Interviewer: How does a binder cover a helical surface where hydrophobic side chains lie among histidines and other polar groups? That is the problem posed by this site on the phage gp6-like head-tail connector protein from Hyphomicrobiales.

The target sequence is: MTMPVTVAEAKMHLRVEDDLEDAYITGLIETATDYVESVGVASATPVAPAVRHAVLLLVAHFYENRSAAGEQPSNAIAFGVNALLAPHREATL

The starting minibinder, 94 residues long, is: SNNFNFSPEEQKKAEEFAEANAEELSKETGFDKEFLKELFLEAQKMFDTVEEYDELIKVVKELLKDPNLSEEDRKRLEAILEIAKILRKVVAAQ

Modelled complex:
């Protein structure tokens, strides 16, 4: 039902106008969401704006670098996203 | 990450580099030097090449465009940006 970012939102961010890649973009959103959860941030909606921005940045990265659309983002993305999301992590101390 | 298994000697060298550069950057910018030292050390463990630092710089600049950044989030990202620029220079000179 809800992902932290909808396909429509991702398409607007990517400037994609047709529906030809909707299934692919959905998969990228799922991958980005899995990554955000793996760094300790809840993905349940509504999400904080920083979390939404991180997901959109990851989707855009994977969309631009389709061979990199595996489980893990590049080290640059990982470092930057972790730095941004650190205060948004669930309290696990 | 890649091949970032620091030997004890590599760890010591990385810590010495981080301490020296964090002190210098702290004097120039006013950022807390212990904070900067940690970021230098973390970045050295994750990044090895000019291309990797260029990508980090691009990512951090993109994140800094977020108008909803807290002051703490912006300060952290700005520090990372400066550290990435310093380390890029070092790697480029090697």
């Amino acid at each position: 039902m809800t992902m932290p970012v909808t396909v429509a939102e991702a398409k607007m961010h990517l400037r994609v106008e047709d529906d030809l890649e909707d299934a692919y973009i959905t998969g990228l959103i799922e991958t980005a969401t899995d990554y955000v959860e793996s760094v300790g941030v809840a993905s349940a909606t509504p999400v904080a704006p920083a979390v939404r921005h991180a997901v959109l940045l990851l989707v855009a990265h994977f969309y631009e670098n389709r061979s990199a659309a595996g489980e893990q983002p590049s080290n640059a993305i990982a470092f930057g996203v972790n730095a941004l999301l650190a205060p948004h992590r669930e309290a696990t101390l | 990450s890649n091949n970032f298994n620091f030997s004890p000697e590599e760890q010591k060298k990385a810590e010495e580099f981080a301490e020296a550069n964090a002190e210098e950057l702290s004097k120039e910018t006013g950022f807390d030097k212990e904070f900067l030292k940690e970021l230098f050390l973390e970045a050295q463990k994750m990044f090895d090449t000019v291309e990797e630092y260029d990508e980090l710089i691009k990512v951090v600049k993109e994140l800094l465009k977020d108008p909803n950044l807290s002051e703490e989030d912006r300060k952290r990202l700005e520090a990372i940006l400066e550290i990435a620029k310093i380390l890029r220079k070092v790697v480029a000179a090697q």

Designer: Every structure and binding outcome here is a prediction from modeled target-binder complexes, with nothing measured. Each trial is compared with the parent sequence, meaning the best design so far.

Interviewer: What happens with A43S+L63S+I80V in the binder?

Designer: Originally A43 touches target F79, L63 meets target L57 and G80, and I80 rests on target A83. Predicted binding is reduced, so the parent sequence stays. S43 and V80 contact target F79, while S63 leaves target L57 and hydrogen bonds to target H53. Lost hydrophobic coverage may be the cost, though no single change is isolated.

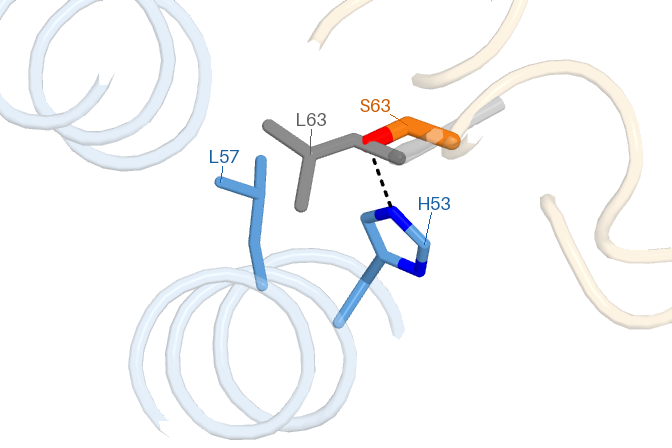
L63S near target H53 and L57, with the old binder overlaid on the new pose, the old side chain gray, the new one orange and target residues blue. Only one of the repeated predictions is pictured each time, with dashes for its possible hydrogen bonds; the text goes by what most predictions agree on, which may be fewer bonds.

Interviewer: And L56A alone?

Designer: Binder L56, in helix 3, lies against target A76 and F79. The change is predicted to be tolerated, but is not carried forward. Alanine keeps target A76 and loses F79, suggesting that leucine's full reach is dispensable here.

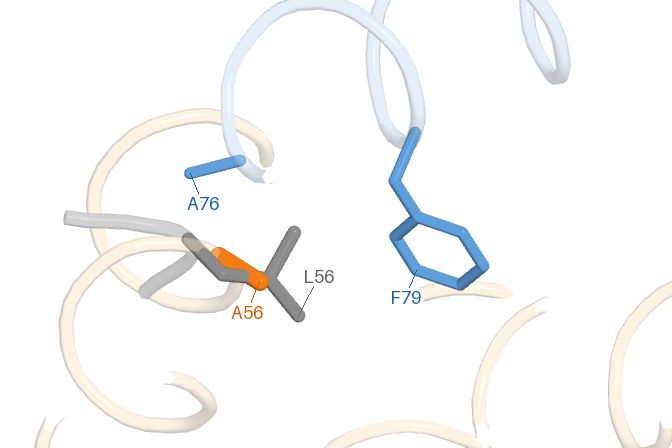
Binder L56A beside target A76 and F79.

Interviewer: What about F47M?

Designer: F47 sits in a binder loop, touching target N75, A76 and F79. Predicted binding is improved, and M47 joins the parent sequence. Methionine keeps those partners, while binder V59 shifts from target A76 and I77 to L57, and binder L63 exchanges target G80 for H53. A flexible chain replacing a rigid ring may let helix 3 settle more comfortably.

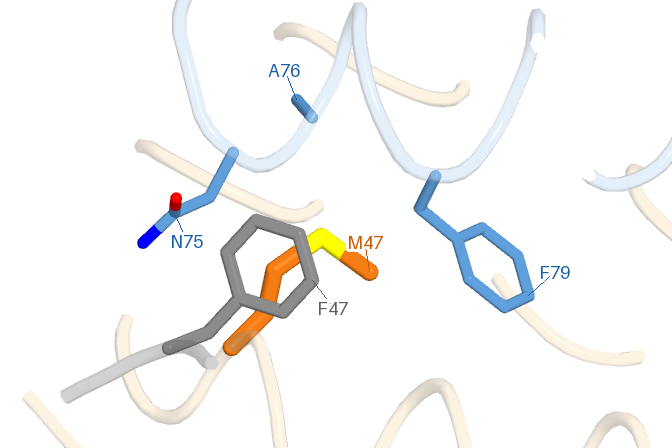
F47M with target N75, A76 and F79.

Interviewer: How does E55A+V59L+R76L fare?

Designer: Binder E55 hydrogen bonds to target S74 and touches A76, while V59 meets target L57. R76, in helix 4, bonds to the target's A83 backbone and contacts its L84 and P87. The combination is expected to hurt and is dropped. L59 adds target I77, but both hydrogen bonds disappear and L76 retains only target L84. The added hydrophobic contact apparently cannot repay those losses.

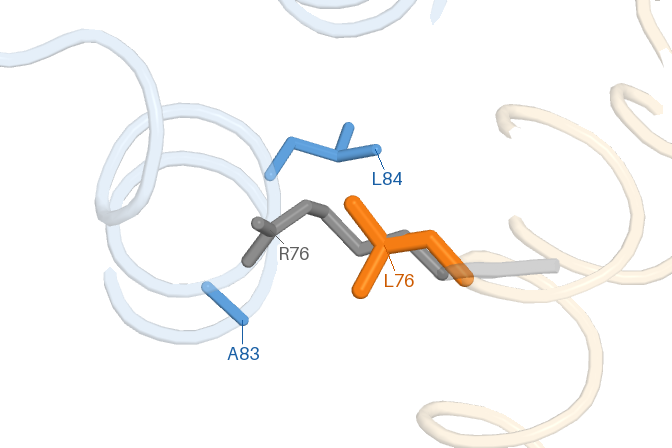
R76L near target A83 and L84, with the old binder overlaid on the new pose.

Interviewer: What does L63Y+R76V do?

Designer: L63 now touches target H53, L57 and L84, and R76 still spans target A83, L84 and P87. This variant is predicted to bind worse. Y63 hydrogen bonds to the backbone of target H53 and L57 but leaves L84, while V76 loses target A83 and P87. Either the bulky ring or the missing arginine could be responsible.

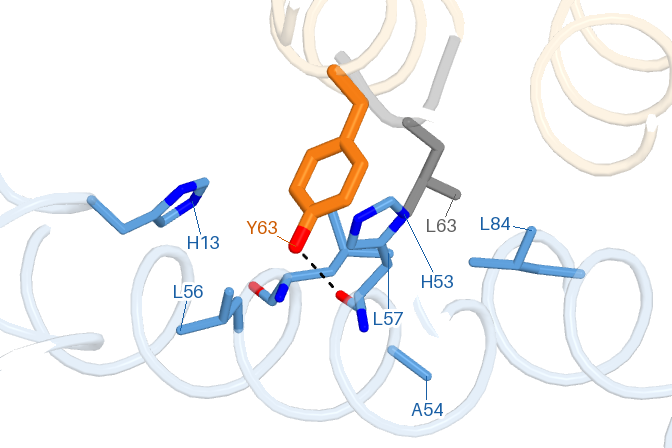
L63Y among target H13, H53, L56, L57 and L84.

Interviewer: And M46V+L56D?

Designer: M46, in helix 2, lies across target N75, A78 and F79, with a backbone hydrogen bond to N75. Binder L56 touches target A76 and F79. Predicted binding is sharply reduced. V46 keeps the bond but no longer reaches target A78 or F79. D56 retains its neighbors and bonds to the target's G80 backbone, yet burying a carboxylate there probably costs more than that bond returns. Both changes may contribute.

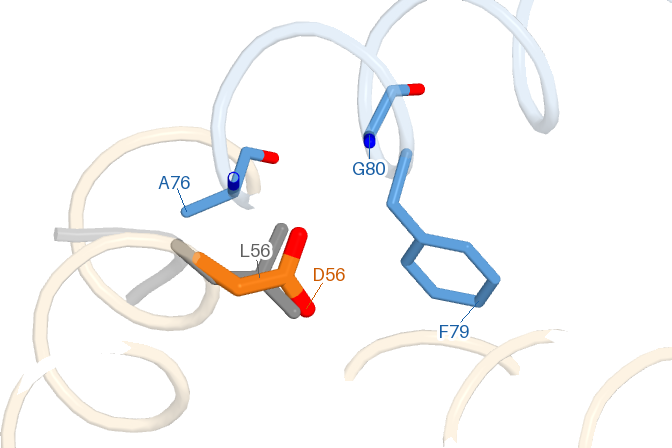
Binder L56D with target A76, F79 and G80.

Interviewer: Where does K13R+D48S+E52Q lead?

Designer: K13 in helix 1 and D48 in a loop have no persistent target partner, and E52 only grazes target N75 and A76. The set is predicted to be advantageous and enters the parent sequence. The new residues are equally peripheral, while binder M47 loses target N75 and binder L56 loses target A76. The contacts do not explain the gain.

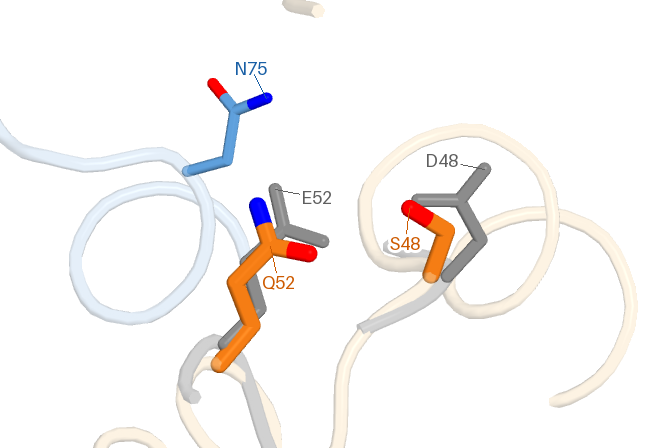
E52Q and D48S with target N75.

Interviewer: What about E55L+L63E, both in helix 3?

Designer: E55 bonds to target S74 and touches A76, while L63 covers target H53, L57 and L84. The pair is predicted to be very damaging. L55 finds target H61 and I77 but loses the hydrogen bond. E63 bonds to target H53 and abandons both leucines. Binder D66 gains a salt bridge to target R52, which seems too little to offset putting charge on a largely hydrophobic patch.

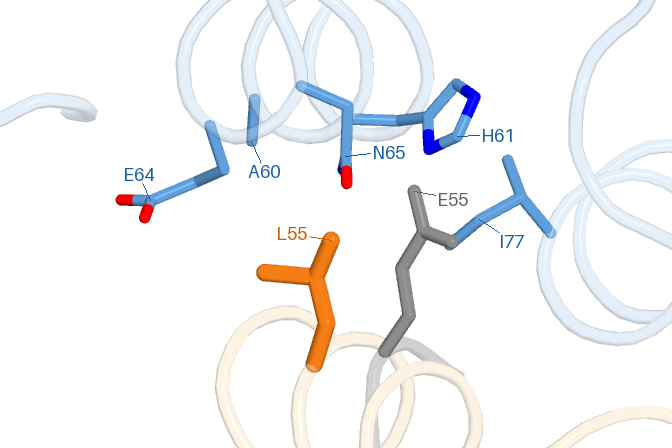
E55L near target H61, E64 and I77, with the old binder overlaid on the new pose.

Interviewer: How about F4L+V59G?

Designer: F4, in a loop, makes no lasting target contact, while V59 touches target L57 and I77. The pair is predicted to strengthen binding, so both enter the parent sequence. L4 stays off the interface and G59 merely brushes target L57. However, binder E55 gains a hydrogen bond to target H61 and contact with I77, and binder E42 bonds to target N82. Glycine usually destabilizes helices, but removing bulk may let its neighbors approach the target. A contribution from F4L cannot be excluded.

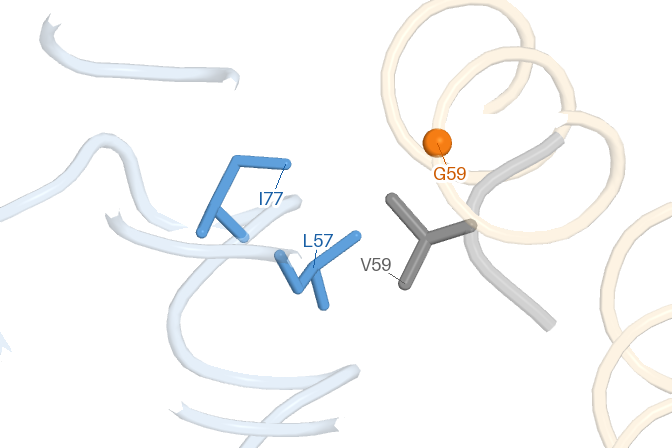
V59G beside target L57 and I77.

Interviewer: What follows from Q52F+L56E?

Designer: Q52 skims target N75 and A76, and binder L56 contacts target F79. The variant is predicted to bind far worse. It has no reliable placement on the target, so new contacts cannot be assigned. Together with the L56D trial, this suggests that acid suits binder position 56 poorly, although neither change comes alone.

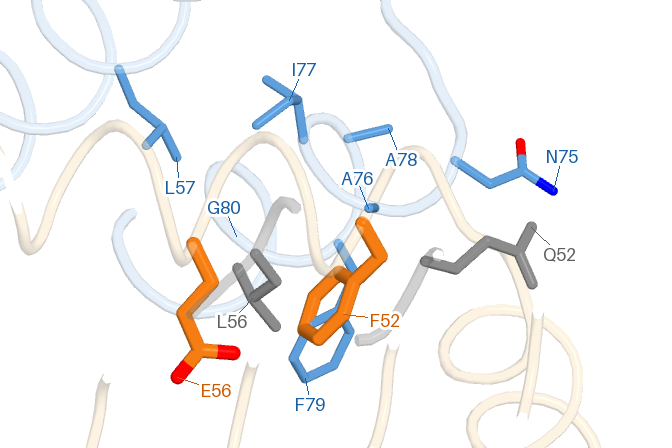
Binder L56E and Q52F near target N75, A76 and F79, with the variant overlaid on the earlier pose.

Interviewer: And L39F+Q52I+I80K?

Designer: L39, in helix 2, touches target F79 and A83. I80, in helix 4, meets target A83 and L84, and Q52 lightly contacts target N75 and A76. These changes are expected to hurt greatly, and the modeled arrangement becomes uncertain. Crowding by phenylalanine or burial of lysine is plausible, but there are no dependable contacts to check.

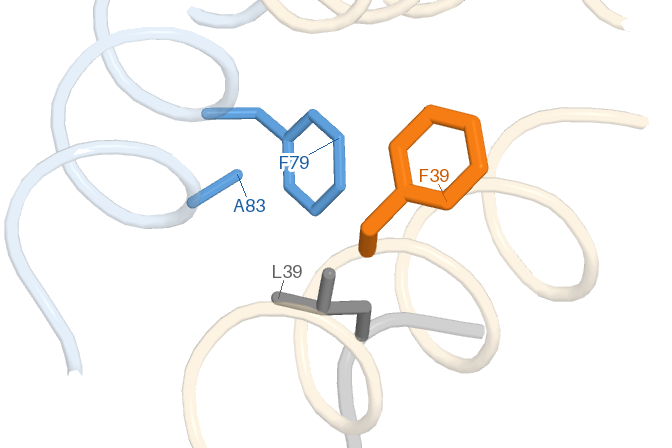
L39F near target F79 and A83, with the variant overlaid on the earlier pose.

Interviewer: What is the effect of F35L+Q52E?

Designer: F35, in helix 2, has glancing contact with target A83 and A86, as Q52 does with target N75 and A76. Predicted binding is essentially unchanged, and the parent sequence stands. L35 brushes target A86 and P87, and E52 keeps the same faint contacts. These edge positions seem to accept modest substitutions.

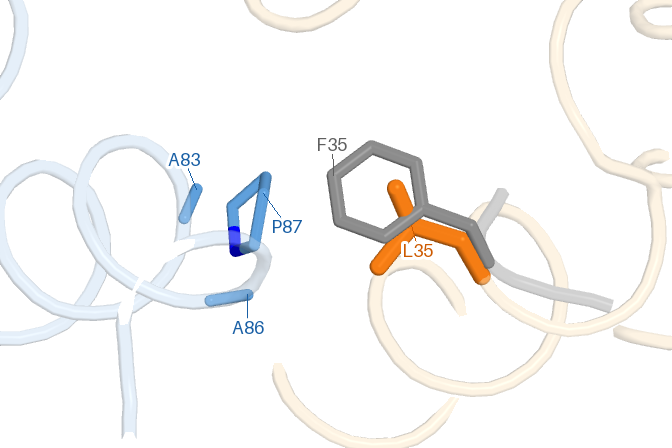
F35L with target A83, A86 and P87.

Interviewer: How does E55I+L69R+D73S compare?

Designer: E55 now hydrogen bonds to target H61 and S74 while lying against A76 and I77. Loop residue L69 grazes target H53, and D73, in helix 4, touches target P49 and H53. Predicted binding is greatly reduced, with no trustworthy pose. Isoleucine cannot make glutamate's side-chain hydrogen bonds, a loss shared with E55A and E55L, though each has companion changes.

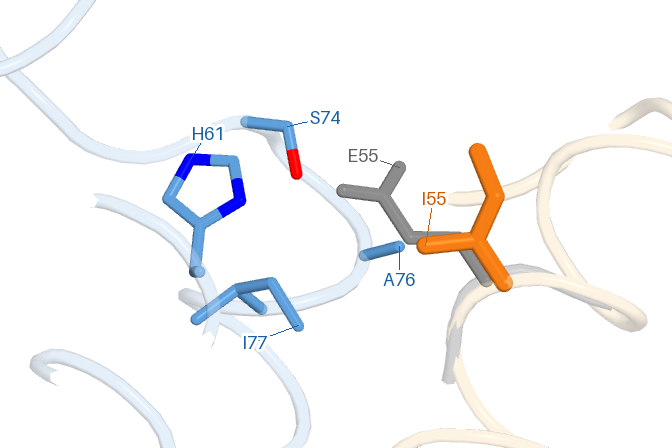
E55I near target H61, S74, A76 and I77, with the variant overlaid on the earlier pose.

Interviewer: What about F31M+E62D+D73V?

Designer: Loop residue F31 has no regular target partner, E62 forms a salt bridge with target R15, and D73 contacts target P49 and H53. The set is predicted to be tolerated, without being adopted. The shorter D62 loses the bridge and just reaches target H13. V73 keeps its partners and adds target A50, and binder R76 bonds to the target's L84 backbone. Gains and losses may cancel.

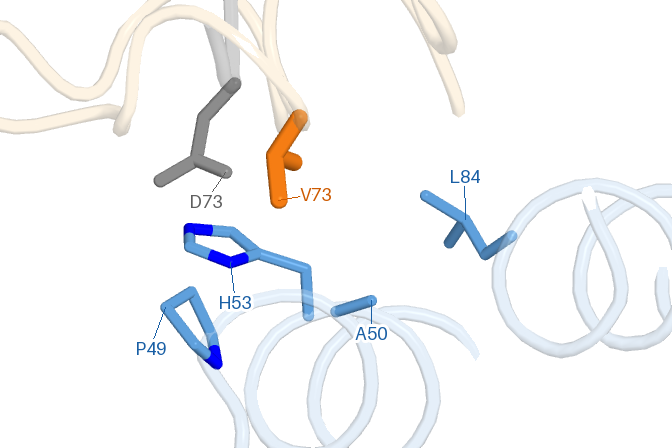
D73V among target P49, A50, H53 and L84.

Interviewer: And G59V+V60A+L63Q?

Designer: G59 and V60 only skim target L57, whereas L63 nestles among target H13, H53, L56 and L57. This is predicted to weaken binding severely. V59 regains target L57 and I77, and A60 has no stable contact. Q63 bonds to target H53 and touches L57, but loses target H13 and L56. Binder E42's bond to target N82 and binder E62's bridge to target R15 also vanish. Restored bulk at 59 and polarity at 63 could both matter.

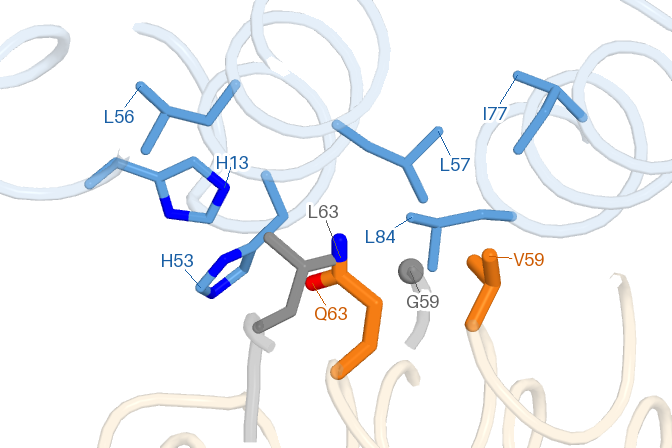
L63Q and G59V with target H13, H53, L56, L57 and I77.

Interviewer: What does L63T do by itself?

Designer: It replaces the same leucine among target H13, H53, L56 and L57, and the variant is predicted to bind much worse. T63 scarcely reaches target H53 and L57, and the binder shifts. Its E42 loses the bond to target N82, and its I80 loses target L84. This isolates position 63, where a short, polar, beta-branched side chain apparently cannot anchor the helix as leucine does.

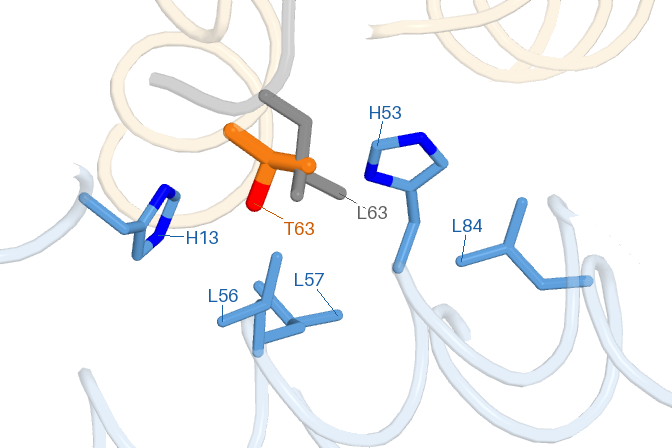
L63T among target H13, H53, L56, L57 and L84.

Interviewer: How does L39I+K58D+D66N turn out?

Designer: L39 touches target F79 and A83, K58 in helix 3 forms a salt bridge with target E64, and loop residue D66 has no consistent partner. Predicted binding is reduced. I39 keeps its contacts and N66 remains unengaged, but D58 loses the bridge. Reversing the charge near a target glutamate is the likeliest cause, though it is not isolated.

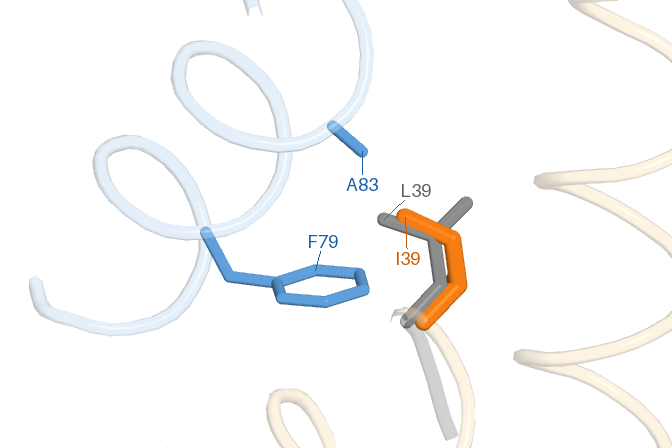
L39I beside target F79 and A83.

Interviewer: Which design is best overall?

Designer: The one carrying F4L+K13R+F47M+D48S+E52Q+V59G. It is predicted to bind far better than the start, with a confidently modeled interface.

Its sequence is: SNNLNFSPEEQKRAEEFAEANAEELSKETGFDKEFLKELFLEAQKMMSTVEQYDELIKGVKELLKDPNLSEEDRKRLEAILEIAKILRKVVAAQ

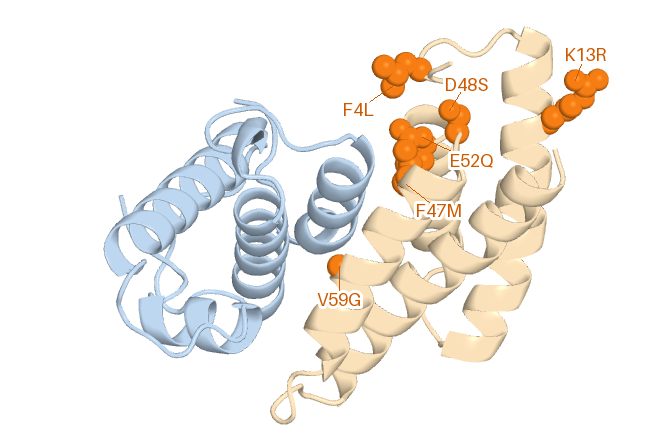
The whole final complex, with the target pale blue, the binder pale orange and side chains that differ from the start as orange spheres.

Interviewer: What does this target want from a binder?

Designer: The predictions favor hydrophobic coverage of two patches. One, formed by target H13, H53, L56 and L57, takes binder L63. Every variant replacing that leucine is predicted to bind worse, even when it gains hydrogen bonds. The other centers on target F79, surrounded by binder L39, A43, M46, M47 and L56, with binder I80 covering target A83 and L84 nearby. Methionine is favored over phenylalanine at binder position 47, and alanine is tolerated at 56.

Around these patches, the predictions favor matched polar groups: binder E55 for target H61 and S74, binder E42 for target N82, and binder K58 for target E64. Glycine at binder position 59 may make room for those hydrogen bonds, while binder E62's bridge to target R15 appears more negotiable. The binder changes to avoid are short or polar residues at 63 and, on the less direct evidence of combined changes, acids at 56 or 58 and nonpolar replacements for E55.